The starting design is a nanobody that lays its three CDR loops against a largely helical patch of its target, a peptidase M50B-like protein from Pseudonocardiaceae.

Target: MATDPEIAFNRLITAHHEAGHAIAHLVAGGRVQSVKIISTYHGVMTPREHEPAPDNVLGWLVMILAGHEAAARYVAKNGYGLGTARRLTRDGAASDLAGFRRFARGTGISEAHARREAARLVSRHWGRVHRAALRLDKAGRLSGSQL

Starting design: QVQLVESGGGLVQAGGSLRLSCAVSGRTSDLGLVGWFRQAPGKEREFVAGIGWFFGFTYVADSAKGRFTISRDNAKNSVYLQMDSLKPEDTALYYCAALRSLNIEYLTRGDGRLYWGQGTQVTVSS

In silico complex, binder last:
């Protein structure tokens, strides 16, 4: 286990990122295969679905952005303003943003709209996101049934 | 948009101490990490120590553990490297660097995401 407070803090940022994906996906009616911490700065949430449901593309796009929003909210609760927290956690969201662009193409759903919805979802479900992140940090991985 | 000015270098005998200062100015409100690097002649630049700009978390490279301490003074927007028990192998140009991320791996790699100061020379005589 890491004993360095900085490593522990960044691992929790990563855990909240992945928990944000996972909880948003469940709220949208999806199913989670697993959530894992790969390293201090890398994690993965694996949905069981490989593409959005045709009648809920917004839910999929919100799930993609919820990881970053959850990470930013955790950082903000530890002393930064939310805007600054979003900027400081941007590195961990680069692949998510690429995924967002791919799935948003042709849908008419803007990043700004989906991000507002992701922020609202994460805020509304913060207790669940935070508890899942703490479990993920402790266990290193969770199955969907453990969320 | 951020400037870094190092000071405090000089000539010191082996076993001595120096305190380096890094004055940070410009847009500092969204800095994540600040660190020190060094480069000896003919060698690659290497990470020495880092500190959270807002959070006081520290990280010190193995070569400097127990001898070097990084700290900050928020009132002066400054970061310090206290170097004790100096050895001739610590002779190098020491650079301050800043990062707009909390990812320590980007800091320790010393890549193009960093804002750099001009450096201050430390020379340790035997």
């Amino acid at each position: 286990m890491a004993t360095d407070p900085e490593i522990a803090f960044n691992r929790l940022i990563t855990a909240h990122h992945e928990a944000g994906h996972a909880i948003a996906h469940l709220v949208a009616g999806g199913r989670v295969q697993s959530v894992k911490i790969i390293s201090t700065y890398h994690g993965v949430m694996t949905p069981r679905e490989h593409e959005p449901a045709p009648d809920n593309v917004l839910g999929w796009l919100v799930m993609i952005l919820a990881g970053h929003e959850a990470a930013a909210r955790y950082v903000a609760k530890n002393g930064y303003g939310l805007g600054t927290a979003r900027r400081l956690t941007r590195d961990g969201a680069a692949s998510d943003l690429a995924g967002f662009r791919r799935f948003a193409r042709g849908t008419g759903i803007s990043e700004a709209h989906a991000r507002r919805e992701a922020a609202r979802l994460v805020s509304r479900h913060w207790g669940r996101v935070h508890r899942a992140a703490l479990r993920l940090d402790k266990a290193g991985r969770l199955s969907g049934s453990q969320l | 948009q951020v400037q870094l000015v190092e000071s405090g270098g000089g000539l010191v005998q082996a076993g001595g101490s120096l305190r380096l200062s890094c004055a940070v100015s410009g847009r500092t409100s969204d800095l994540g990490l600040v660190g020190w690097f060094r480069q000896a002649p003919g060698k690659e630049r290497e990470f020495v120590a880092g500190i959270g700009w807002f959070f006081g978390f520290t990280y010190v490279a193995d070569s400097a553990k127990g001898r070097f301490t990084i700290s900050r003074d928020n009132a002066k927007n400054s970061v310090y490297l206290q170097m004790d028990s100096l050895k001739p192998e610590d002779t190098a140009l020491y650079y301050c660097a800043a990062l707009r991320s909390l990812n320590i791996e980007y800091l320790t790699r010393g890549d193009g995401r960093l804002y750099w100061g001009q450096g201050t020379q430390v020379t340790v005589s035997s």

All structures and shifts in binding here come from computation, not experiment. Numbering is sequential along each chain, and residues belong to the nanobody unless marked as the target's.

In CDR1, D30 forms a salt bridge with target R87. In CDR2, F54, F55 and F57 cover a surface running from target P5, E6 and F9 to target N78, G79 and Y80. In CDR3, S101 hydrogen-bonds to target D91, L102 rests against target V75 and L88, and residues 103 to 105 gather around target Y41.

The first candidate, S29D+F57L, leaves predicted binding about the same. Leucine covers target P5, E6 and F9 as phenylalanine does, while residue 29 stays peripheral. The starting design remains the current lead, the base for each candidate until something improves on it.

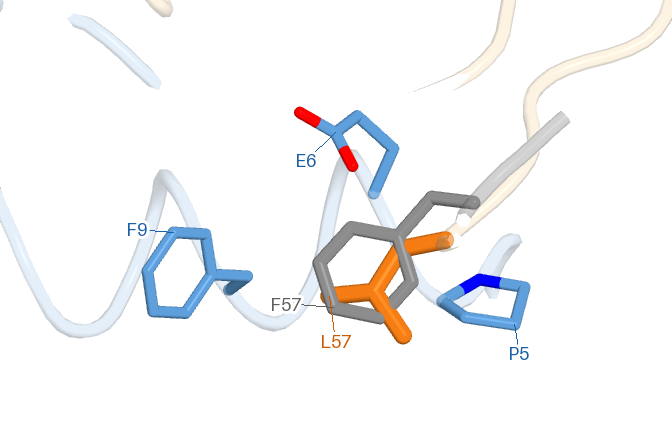
F57L beside target P5, E6 and F9, with the old side chain gray, the new one orange and target residues blue. In every panel, a dashed line is a polar contact in that particular model; only those that persist from model to model count as bonds in the text.

F55N is predicted to bind more tightly and becomes the current lead. Asparagine keeps contact with target Y80 but gives up target F9 and N78. Elsewhere, backbone hydrogen bonds appear from S29 to target T84 and from T58 to target E6, so shedding the ring may let the loops settle differently.

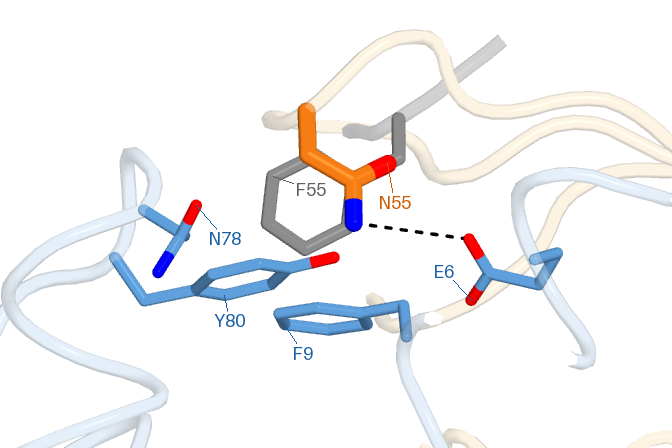
F55N with target E6, F9, N78 and Y80.

G52R+Y106L is expected to enhance affinity, and both swaps carry forward. Where glycine hardly reaches the target, arginine lies against target F9 and pairs its positive charge with target E6. L106 trades a hydrogen bond to target D91 for packing, while S101 regains its own bond there. The salt bridge plausibly helps, though neither swap is tested alone.

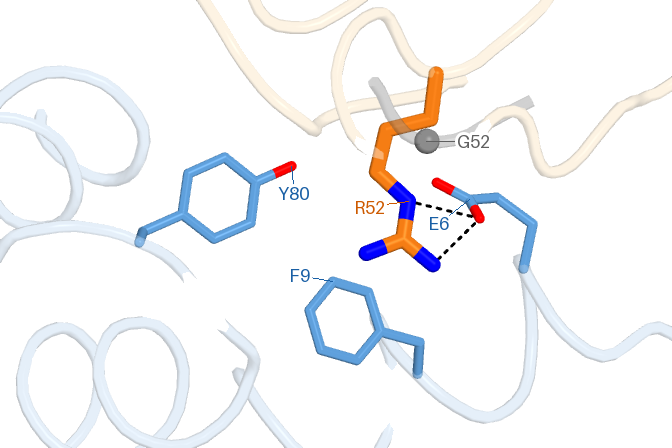
G52R with target E6, F9 and Y80.

D30Q+F54V is a much poorer predicted binder than the current lead. Neutral glutamine still touches target R87 but loses the salt bridge, along with the hydrogen bond to target T84. Valine keeps target Y80 and loses target G79. Either swap could contribute.

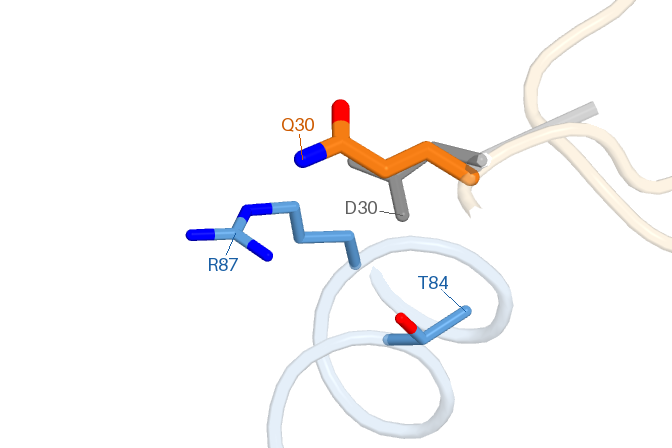
D30Q with target T84 and R87.

N103R is expected to reduce affinity sharply. Asparagine sits against target Y41, whereas the arginine variant cannot be placed reliably. A long, charged side chain may not fit here, but there are no dependable new contacts to confirm that.

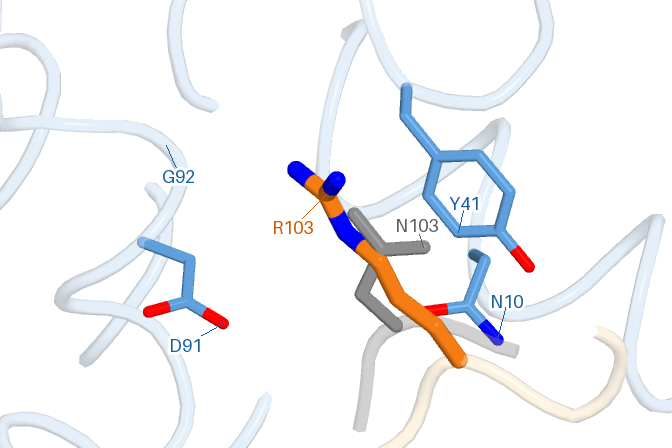
N103R with target N10, Y41, D91 and G92.

With F54N, predicted affinity hardly moves, and the current lead stands. Asparagine loses the ring's contact with target G79 but stays against target Y80 and adds a hydrogen bond to it, perhaps an even trade. This tolerance casts suspicion on D30Q in the earlier pair, although valine could behave differently.

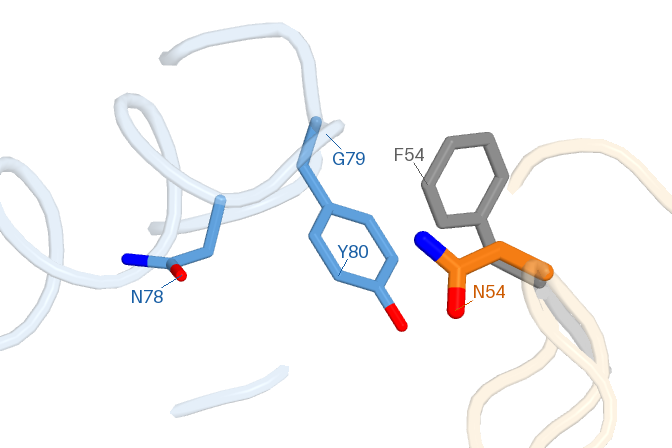
F54N with target N78, G79 and Y80.

S29T+S101V is predicted to bind far more weakly. Residue 29 only grazes target T84 either way. Valine, lacking serine's hydroxyl, replaces the hydrogen bond to target D91 with a nonpolar contact, probably a poor match for a carboxylate. D30 also loses its hydrogen bond to target T84, so the cost may be shared between loops.

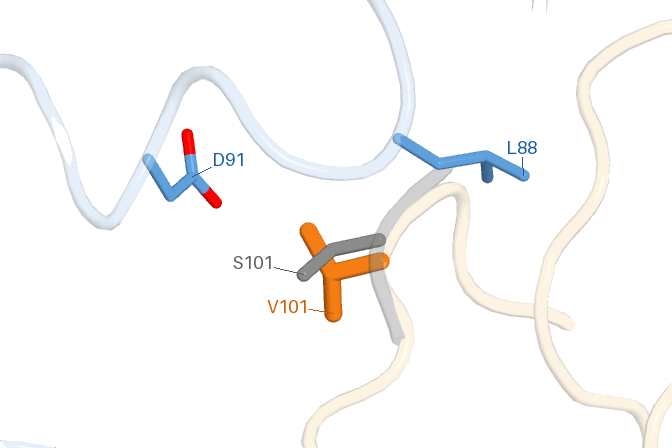
S101V with target L88 and D91.

D30W+I104Y makes a poorer predicted binder. Tryptophan lies across target T84 and R87 without aspartate's hydrogen bond or salt bridge, suggesting that bulk does not replace them. Y104 keeps the backbone hydrogen bond to target Y41 but loses isoleucine's contact with target E6, which may also matter.

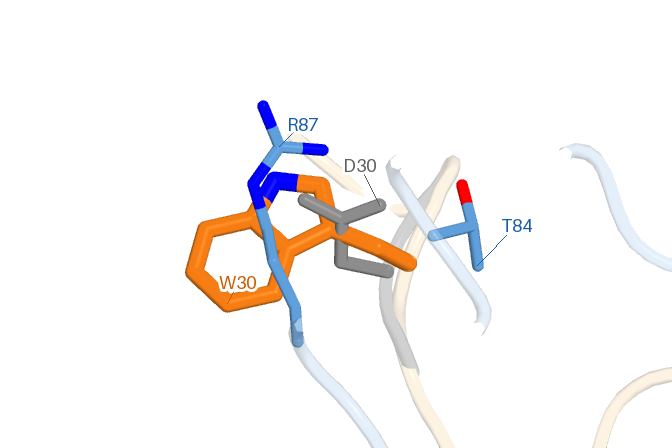
D30W with target T84 and R87.

For G32E+L102F, the prediction is much weaker binding. In the current lead, L102 nestles against target V75 and L88, with backbone hydrogen bonds to target N10 and L88, and G32 just brushes the latter. The variant has no trustworthy placement, so crowding by either larger side chain is only a guess.

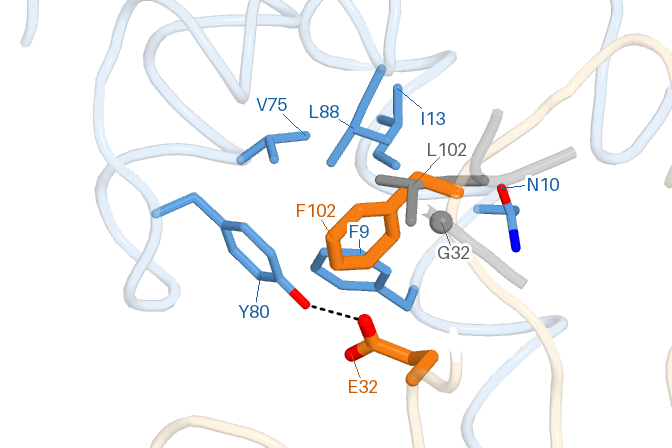
L102F and G32E with target F9, N10, I13, V75, Y80 and L88.

F57N+R100L is predicted to bind far more tightly and becomes the current lead. F57, by now resting only on target P5, gives way to an asparagine that touches and hydrogen-bonds to target E6. Residue 100 remains marginal, but removing its positive charge near target R87 may ease repulsion. Y59 gains contact with target I7, and L102 with target I13 and Y80, although I104 loses its backbone bond to target Y41. The credit belongs to the pair.

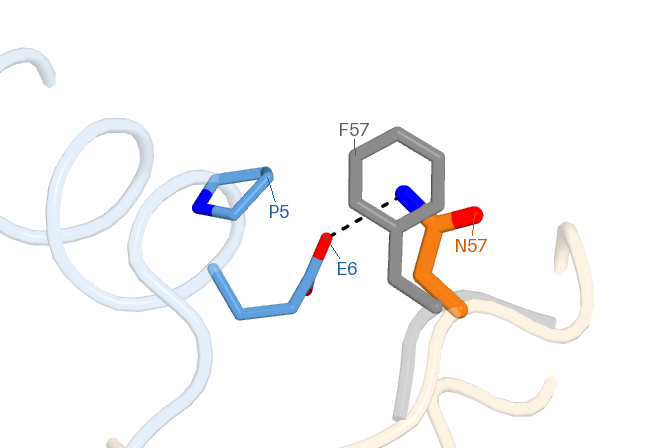
F57N with target P5 and E6.

D30I+F54V is expected to reduce affinity greatly. Isoleucine forfeits aspartate's polar bonds to target T84 and R87 and scarcely meets the surface, while valine again loses target G79. The disturbance seems to reach CDR3, where L102 lets go of target I13 and Y80.

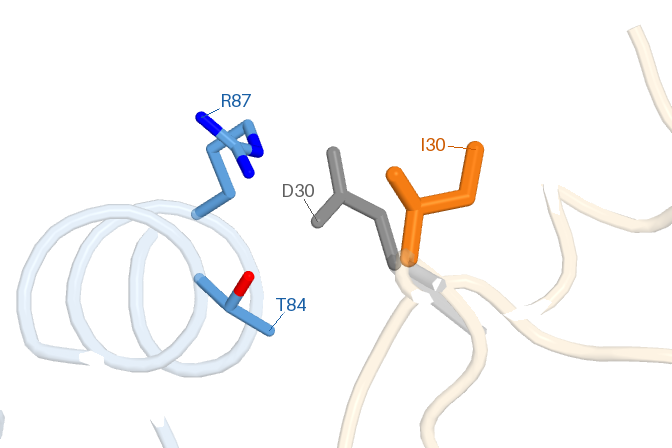
D30I with target T84 and R87.

D30E+Y59K gives a far poorer predicted binder. Glutamate preserves the salt bridge to target R87 but not the hydrogen bond to target T84, and lysine abandons tyrosine's packing against target I7. Length may matter as well as charge at position 30, though Y59K could also explain the drop.

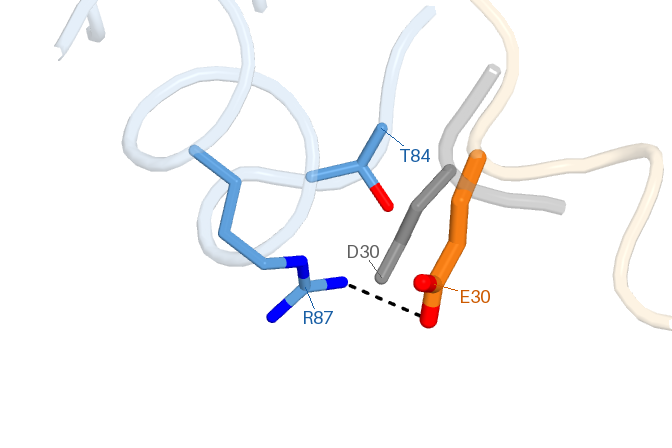
D30E with target T84 and R87.

L31I+L102S is predicted to bind much more weakly. L31 only skims the target, but L102 now sits among target F9, I13, V75, Y80 and L88. Small, polar serine would probably leave this hydrophobic pocket unfilled, although the variant yields no reliable arrangement to inspect.

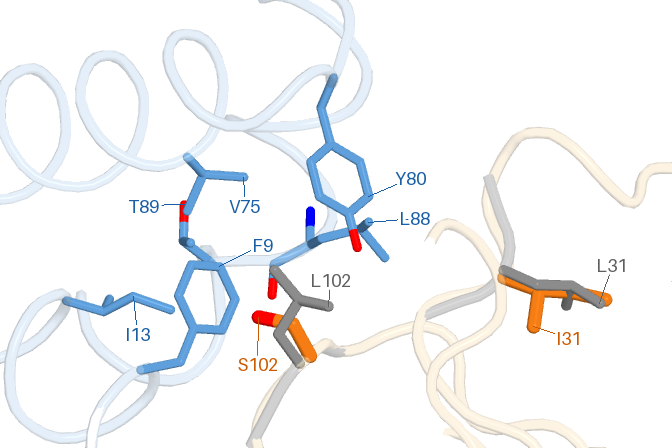
L102S and L31I, laid onto the current lead's pose, with target F9, I13, V75, Y80 and L88.

S101T+L102S is also expected to reduce affinity steeply. S101 normally bonds to target D91 beside the pocket that L102 fills, and the variant's position is again uncertain. The recurrence of L102S points to the missing leucine, without clearing threonine.

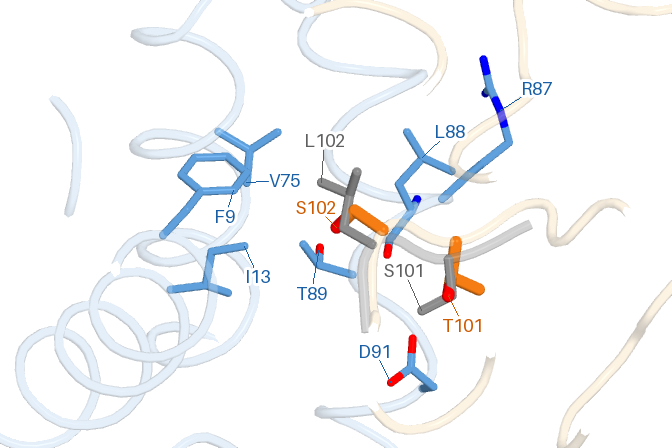
L102S and S101T, overlaid on the current lead's pose, with target F9, I13, V75, L88 and D91.

R52F+F54Y is a much poorer predicted binder. F52 touches target E6 but cannot form arginine's salt bridge, and it loses target F9. Y54 keeps only target Y80, while Y59 and L102 both shed contacts. The lost charge pair is a likely cause.

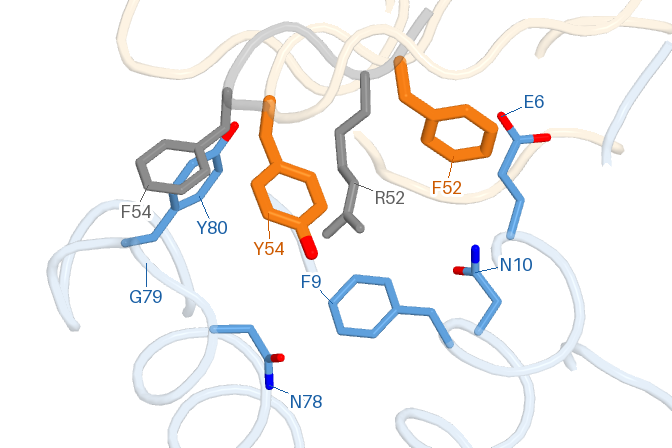
F54Y and R52F with target E6, F9, G79 and Y80.

F54Y+R113D leaves expected affinity essentially unchanged and is not kept. Tyrosine retains the packing against target G79 and Y80 and hydrogen-bonds to the former's backbone. D113 removes a positive charge near target R90 but finds no lasting partner. Unless the two effects cancel, tyrosine is tolerated, which further implicates R52F in the previous candidate.

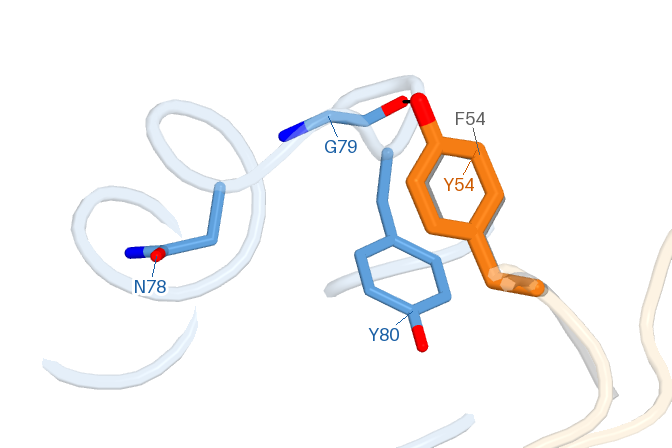
F54Y with target N78, G79 and Y80.

E105G is predicted to bind far more weakly. Glutamate's packing against target Y41 gives way to a backbone hydrogen bond, the nanobody shifts, and I104 loses both its packing and its backbone bond with target N10. Glycine's flexibility may unsettle this stretch of CDR3.

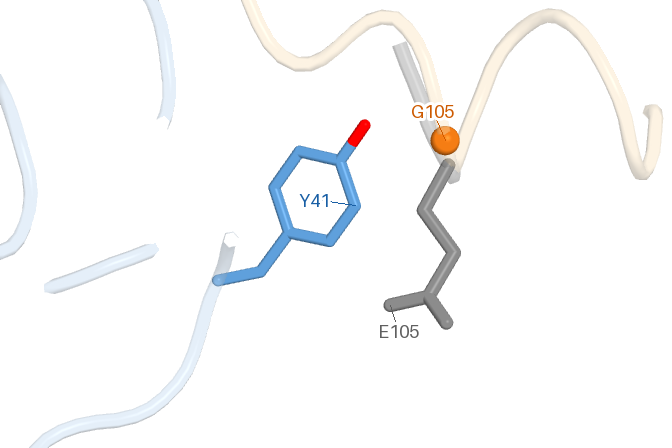
E105G with target Y41.

R52H+L102Q is expected to reduce affinity severely. It removes both the arginine paired with target E6 and the leucine in the hydrophobic pocket. Histidine is shorter and mostly neutral, and glutamine is polar, so both look ill suited, but no dependable model of the complex shows their contacts.

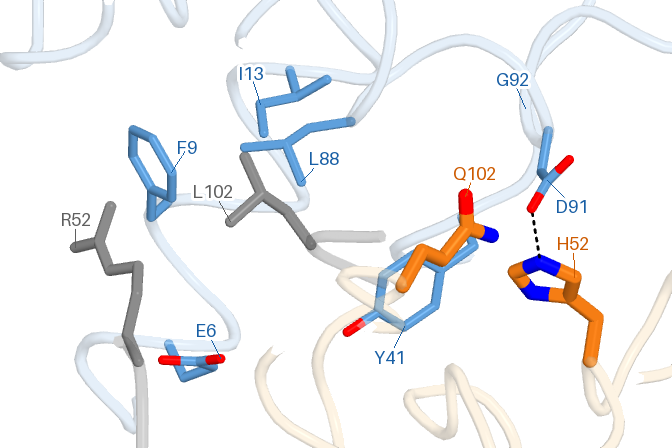
L102Q and R52H with target E6, F9, I13, Y41, L88 and D91.

The best design overall carries G52R+F55N+F57N+R100L+Y106L. It is predicted to bind far more tightly than the start, and its interface is modelled with confidence.

Final design: QVQLVESGGGLVQAGGSLRLSCAVSGRTSDLGLVGWFRQAPGKEREFVAGIRWFNGNTYVADSAKGRFTISRDNAKNSVYLQMDSLKPEDTALYYCAALLSLNIELLTRGDGRLYWGQGTQVTVSS

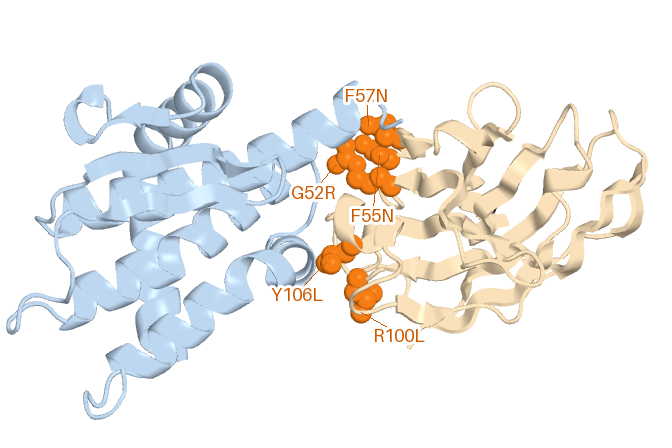
The final complex, with the target pale blue, the nanobody pale orange and side chains that differ from the start as orange spheres.

Against this target, the predictions favor a hydrophobic anchor surrounded by matched polar groups. Leucine at 102 fills the pocket formed by target F9, I13, V75, Y80 and L88. Around it, they favor aspartate at 30 for target T84 and R87, arginine at 52 and asparagine at 57 for target E6, and serine's small hydroxyl at 101 for target D91. N103, I104 and E105 supply packing around target Y41, and Y59 covers target I7. CDR2 needs fewer rings than it starts with: asparagine is preferred at 55, and position 54 accepts asparagine or tyrosine.

The predictions argue against replacing D30 or R52, putting a polar or bulkier residue at 102, branching at 101, arginine at 103 and glycine at 105. The evidence is most direct for F54N, F55N, N103R and E105G, each tested alone, while the other preferences are inferred from paired swaps.